Side-chain changes in a minibinder against the nitrite reductase small subunit NirD

The surface this binder covers on NirD, the small subunit of a Bacillales nitrite reductase, is an exposed strand at the N terminus and a neighbouring patch of aromatic and charged side chains. The 94-residue minibinder laid its second strand along that edge, with a loop and a helix alongside. All structures and outcomes here were computed, and none has been tested experimentally.

Target sequence: MTTQQSAIYYPAGEIEEFLPQIGRVVEVKGQSLAVFRTSDGTIFAAENRSPHPKGGPLAEGMVSGYDLYDPLYDWKIDLNTGLVQAPDQGQVRMYPVKIENGQVWIAI

Starting binder: SYHVLIMEYEVADKKGKKHPFAVLVEVEGELEEVDVEEILENFKELLEKVGLSEEEIKEKLEEIRPIIEEALKEFSEGRAKEIVGGDLRIRLSN

A model of the two together, with the target as the first chain:
């Protein structure tokens, strides 16, 4: 039995443009995204806005493992879920990412 | 069998600005059983967002359909891993 799934993806740059541990701002369809690369090569795309009530750019955060540290507010965000980890609460929107032939694609 | 089809397309809006995108299709099973109409719905959605008229969208979809059908046939028979037609490039990733 054959199943299929399809979605629209937009180009976000080549994998080599994304350095481990630090974020990069990528504009996709007029929307500002924070894109992070983990040491194992996984790419995560999030909205570029801190989940903290005061906001701020999320792309300036740093990654350790799959944890994103918000440098302005010292919040810890799980990149796999977009959830702020205890003792704080919050959520950041995450977007699907695919890597094909060294090209990063993001679905919005 | 697991397959990934990458369908890169570029279309100009009414102001002449070009919009690149890709439709990625993940298939678990046989390529000859892929539903082309589901793929065309993704193209239709994006063409609508670009601002094309219904007539322009219909014309673009009619151009795209045979290219996708050819790609699926050639890929399933192992004769190619890439088909290019007009502004559409279709690749079999694996």
């Amino acid at each position: 039995m054959t199943t299929q799934q399809s979605a629209i993806y937009y180009p976000a740059g080549e994998i080599e443009e994304f350095l481990p541990q630090i974020g990069r701002v990528v504009e996709v369809k007029g929307q500002s995204l924070a894109v992070f690369r983990t040491s194992d090569g996984t790419i995560f795309a999030a909205e570029n806005r801190s989940p903290h009530p005061k906001g701020g750019p999320l792309a300036e955060g740093m990654v350790s493992g799959y944890d994103l540290y918000d440098p302005l507010y010292d919040w810890k965000i799980d990149l796999n879920t977009g959830l702020v980890q205890a003792p704080d609460q919050g959520q950041v929107r995450m977007y699907p990412v695919k890597i094909e032939n060294g090209q990063v694609w993001i679905a919005i | 069998s697991y397959h990934v089809l990458i369908m890169e397309y570029e279309v100009a809006d009414k102001k002449g600005k070009k919009h690149p995108f890709a439709v990625l299709v993940e298939v678990e099973g046989e390529l000859e059983e892929v539903d082309v109409e589901e793929i065309l719905e993704n193209f239709k959605e994006l063409l609508e967002k670009v601002g094309l008229s219904e007539e322009e969208i219909k014309e673009k979809l009619e151009e795209i359909r045979p290219i996708i059908e050819e790609a699926l046939k050639e890929f399933s028979e192992g004769r190619a891993k890439e088909i290019v037609g007009g502004d559409l490039r279709i690749r079999l990733s694996n």

Each step changed the best design so far and was compared with it. All changes were in the binder.

Step 1, V4R, was inferior by the score. V4, on the first strand, had made no consistent contact with NirD, and with arginine there the complex could not be modelled with confidence. The valine may have supported the binder's own fold, a job poorly suited to a long, charged side chain.

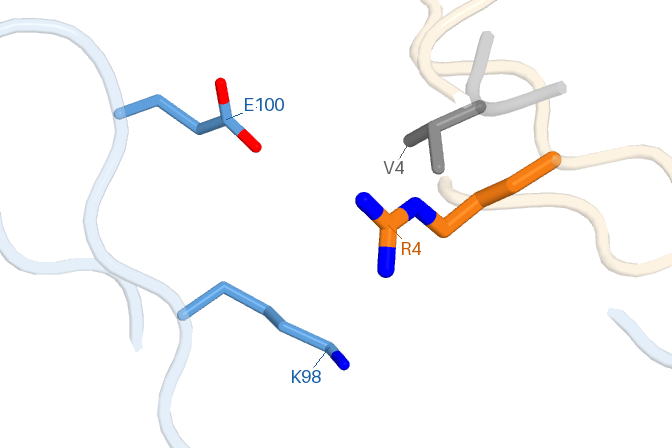
V4R is shown near target K98 and E100, with the old side chain gray, the new one orange and target residues blue. Throughout, dashed lines are the polar contacts of just the one model drawn; the discussion ignores those that don't recur across predictions.

Step 2, P20I+L24R, was far inferior by the score. On the second strand, P20 had rested against target P11, while L24 had paired its backbone with target A7 and leaned on target Y9 and K98. The variant had no reliable placement. Arginine beside a lysine could be repulsive, and replacing proline could alter the strand's shape, but the two effects were not separated.

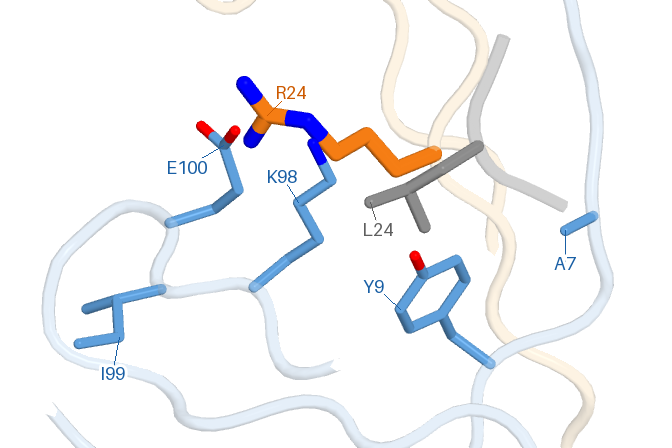
L24R is laid onto the earlier design's pose, near target A7, Y9 and K98.

In step 3, G29H+D35N left the score about level. Loop residue G29 had only grazed target T2, whereas histidine lay against target T3. N35 kept the backbone hydrogen bond to target Q4. Binder E30 and E33 lost their hydrogen bonds to target T2, so gains and losses may have cancelled.

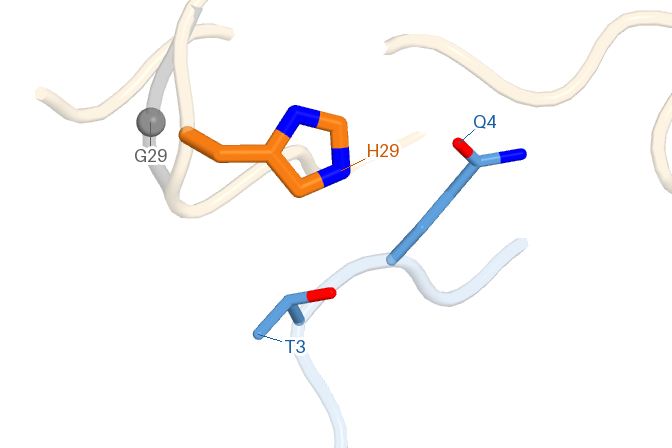
G29H is shown with target T3 and Q4, with the old binder laid onto the new pose.

Step 4, S93N, made no real difference. Serine had hydrogen bonded to target E100, which asparagine scarcely reached, and binder E8 came away from target W105. Neither contact seemed to count for much.

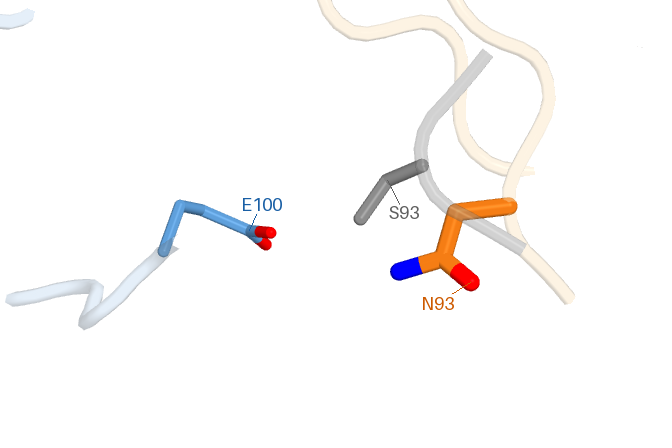
S93N is shown beside target E100.

E26Y+G29N, in step 5, scored about the same as the start. Tyrosine kept the strand's backbone pairing with target Q5 and traded a salt bridge to target K98 for packing against that lysine and a hydrogen bond to target E100. N29 only brushed target T3, and the loop again lost its hydrogen bonds to target T2, perhaps offsetting any benefit.

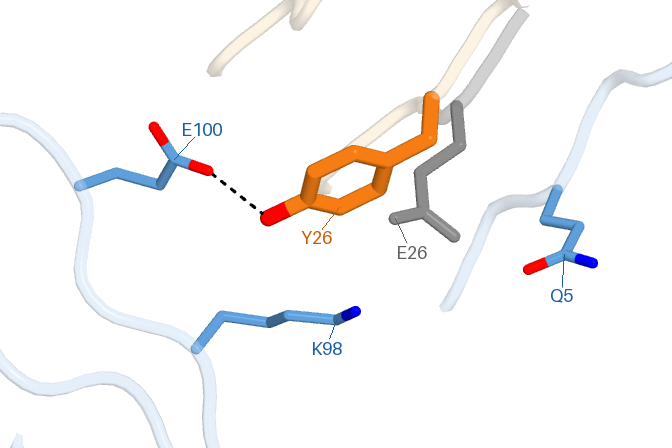
E26Y is shown with target Q5, K98 and E100.

Step 6 tried V23E, which proved inferior by the score. V23, in the pairing strand, had made only glancing contact with target S6 and A7, yet the glutamate variant gave no trustworthy complex. Valine favors strands and tolerates burial, so a charge here plausibly disturbed the binder's own structure. The start remained the best design so far.

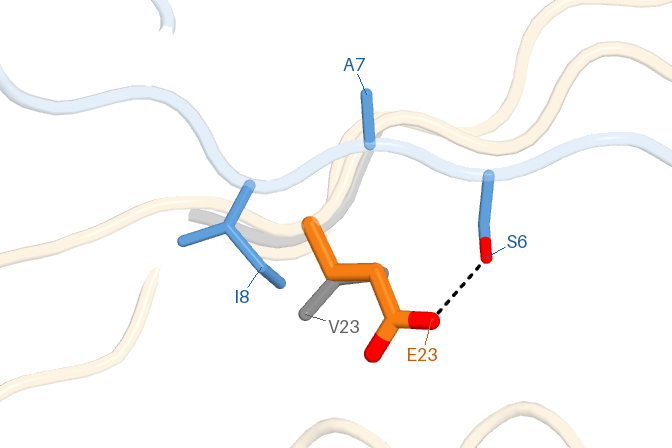
V23E is shown alongside target S6, A7 and I8.

Step 7 tried L24V, which was superior by the score and was carried forward. Like leucine, valine paired with the backbone of target A7 and sat against target Y9 and K98, so the contacts did not explain the gain. One possibility is that a beta-branched side chain steadied the strand while keeping the site nonpolar.

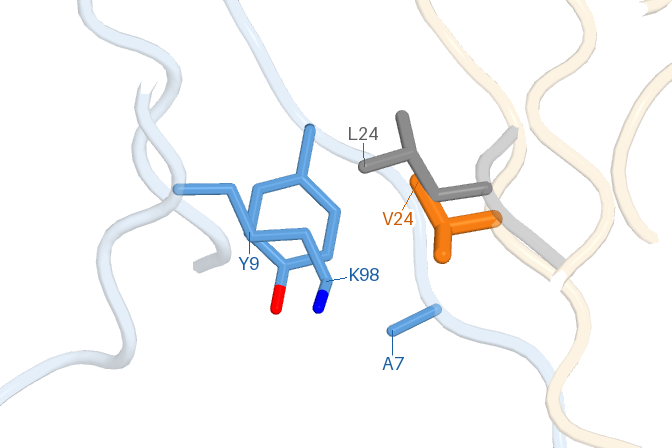
L24V is shown with target A7, Y9 and K98.

With D35A in step 8, the score hardly moved. This loop position hydrogen bonded to target Q4 through its backbone, which alanine did too, so the carboxylate appeared dispensable.

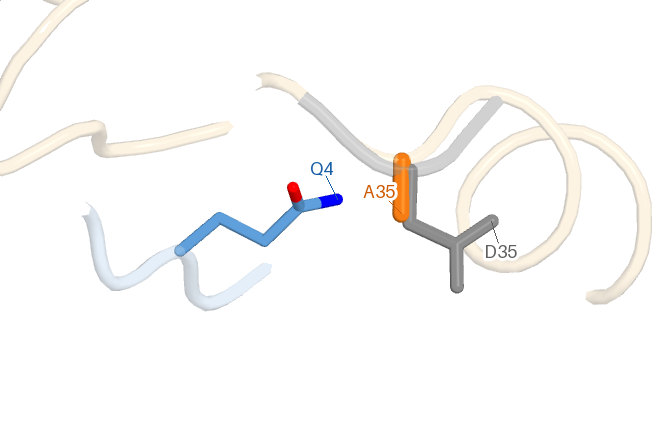
D35A is shown beside target Q4.

Step 9, E33D+D35N, came out roughly even and was not kept. The shorter acid at position 33 still touched and hydrogen bonded to target T2, and N35 preserved the backbone bond to target Q4. Binder V25 and E38 lost packing against target S6 and Q4, respectively, at no evident cost.

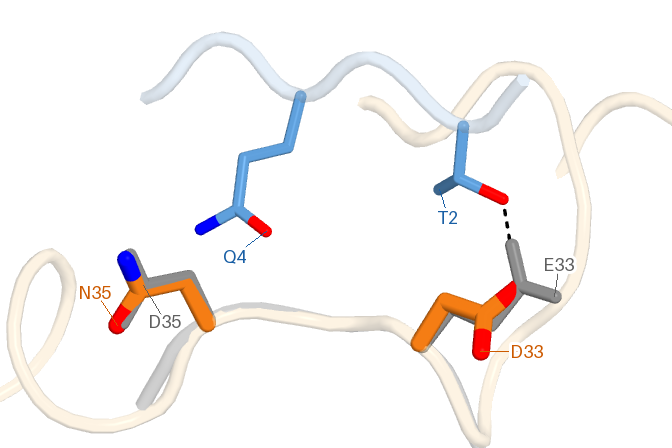
E33D+D35N is shown with target T2 and Q4.

Step 10, A22L, was far superior by the score and joined L24V in the best design so far. Alanine, on the second strand, had paired with the backbone of target Y9 and touched target W105. Leucine kept both contacts and also packed against target Y9 and E100. The larger nonpolar side chain probably filled space by the two aromatic rings that a methyl group had left open.

The surroundings shifted as well. Binder P20 now reached target W105, and E45 lay against target I8 and formed a salt bridge with target K29. On the first strand, I6 and E8 gave up their packing against target E100 and W105.

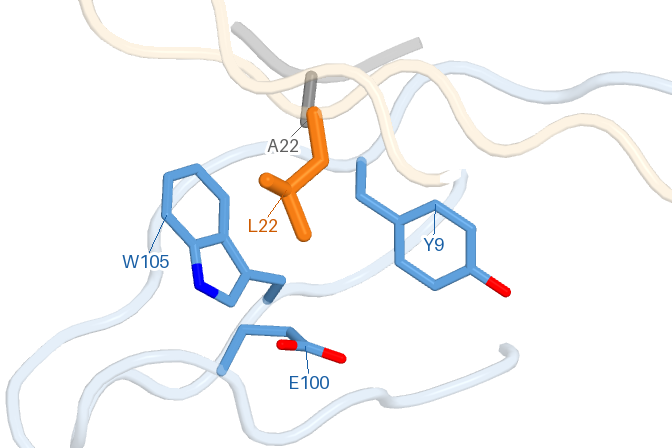
A22L is shown with target Y9, E100 and W105.

Step 11 made E33D alone, and the score stayed about where it was. Aspartate held the same hydrogen bond and packing with target T2 as glutamate, again suggesting that either length served in this loop.

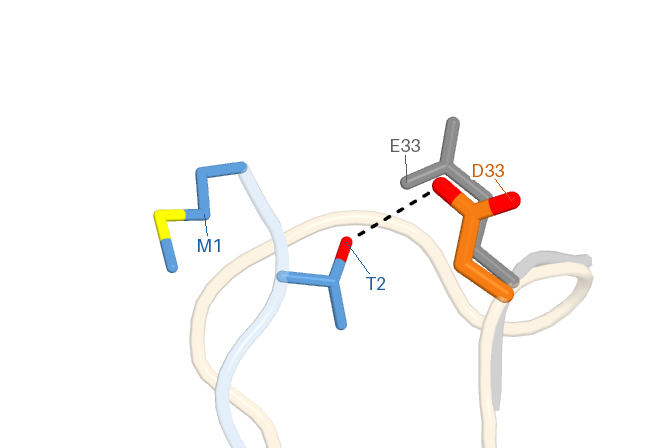
E33D is shown near target M1 and T2.

G29Q+I39A, in step 12, was on a par with the best design so far. Glutamine lay against target T3 and hydrogen bonded to it, while binder E30 and E33 let go of target T2. Every variant replacing G29 had lost these hydrogen bonds, which hinted that glycine allowed a particular loop shape. Helix position 39 only skimmed target Q4 with either side chain.

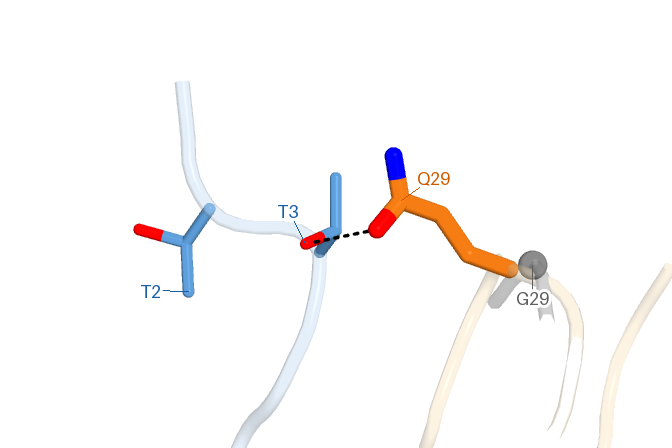
G29Q is shown with target T2 and T3.

Step 13 changed the helix with L46I+K49E, and the result was superior by the score, so both changes were kept. Isoleucine sat against target I8 as leucine had. K49 had lain against target K29, putting two positive charges close together. Glutamate instead made a salt bridge to that lysine, and it also packed against target Y10 and hydrogen bonded to it. The charge reversal offered a natural explanation, though neither change was tried alone.

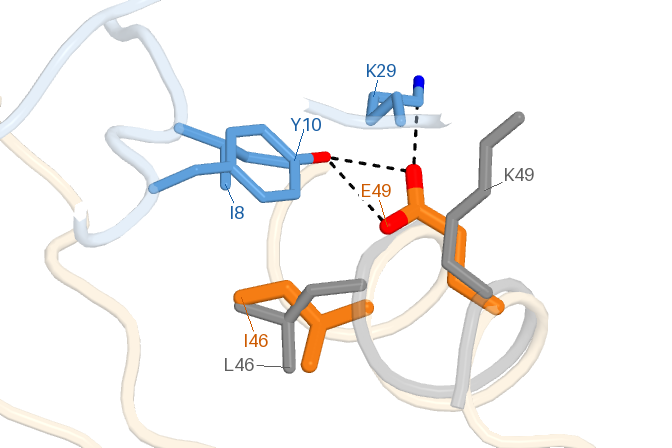
L46I+K49E is shown with target I8, Y10 and K29.

In step 14, D35L+I46A brought no appreciable change in score and was left behind. L35 kept the backbone bond to target Q4, and even alanine at position 46 touched target I8. Among other shifts, binder F21 moved from target Y10 to I8, possibly making up for the smaller helix residue.

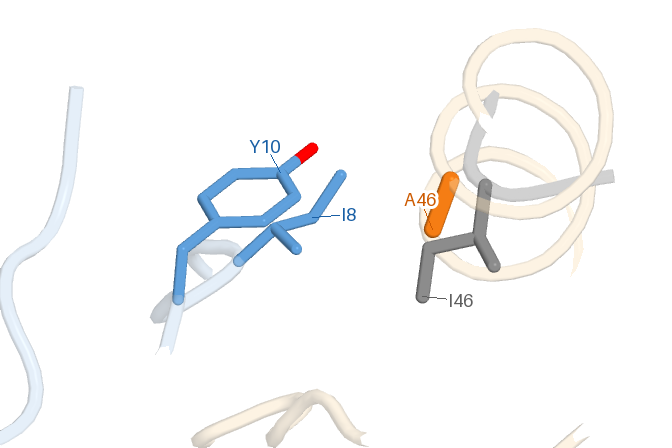
I46A is shown near target I8 and Y10.

Step 15, E26Q+V34S, was inferior by the score. Q26 retained the backbone pairing with target Q5, while serine lost the faint contact that loop residue V34 had made with target Q4. Binder I6, L22 and E30 also lost contacts with target K98, E100 and T2, respectively. Since position 26 had earlier accepted an uncharged tyrosine, loss of the valine's support for the loop was a reasonable suspect, but the pair left the cause open.

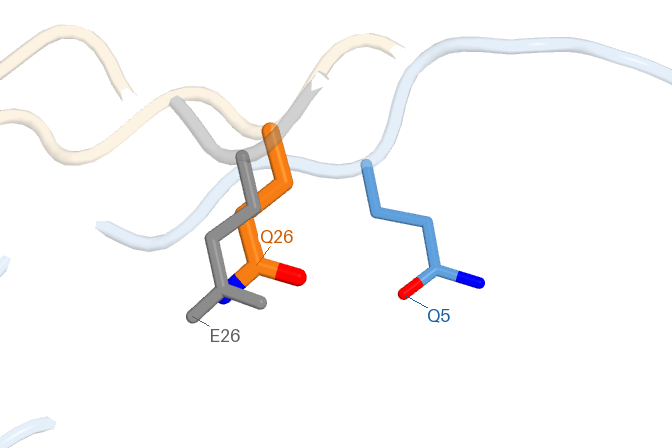
E26Q is shown beside target Q5.

Step 16, F21Y+E28N, was essentially a tie and was not adopted. Tyrosine rested against target Y10 as phenylalanine had, and N28 kept the backbone pairing with target T3. An aromatic ring and an intact backbone bond apparently sufficed at these strand positions.

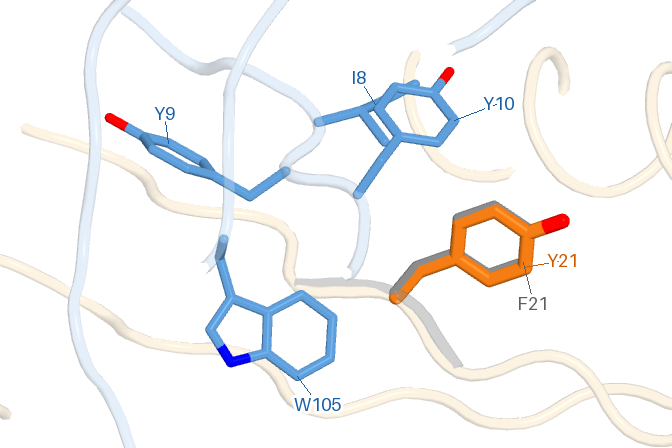
F21Y is shown with target I8, Y9, Y10 and W105.

The best design overall carried A22L+L24V+L46I+K49E. It was far superior to the start by the score, and its interface was predicted with confidence.

Final binder: SYHVLIMEYEVADKKGKKHPFLVVVEVEGELEEVDVEEILENFKEILEEVGLSEEEIKEKLEEIRPIIEEALKEFSEGRAKEIVGGDLRIRLSN

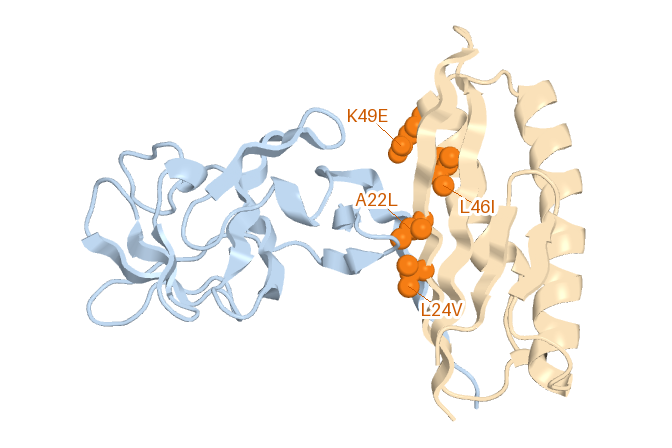
The whole final complex is shown with the target pale blue, the binder pale orange and the side chains that differ from the start as orange spheres.

Against this target, the predictions favor a binder strand whose positions 22, 24, 26 and 28 pair backbone to backbone with target Y9, A7, Q5 and T3. The clearest side-chain preferences were leucine over alanine at binder position 22, against target Y9 and W105, and valine over leucine at 24, against target Y9 and K98. Nonpolar size therefore had to suit each site. Beside them, the best design kept proline at 20 and an aromatic ring at 21. On the helix, the favored combination was a nonpolar residue at 46 facing target I8 and glutamate at 49 facing target K29 and Y10.

Binder positions 29, 33, 35 and 93 tolerated the replacements tried, with no predicted gain. The predictions argue against arginine at 4 and glutamate at 23, although the valines there hardly met the target, and against the pairs P20I+L24R and E26Q+V34S. Each of those variants replaced a nonpolar side chain with a charged or polar one, so such swaps deserve caution even where direct contact looks slight.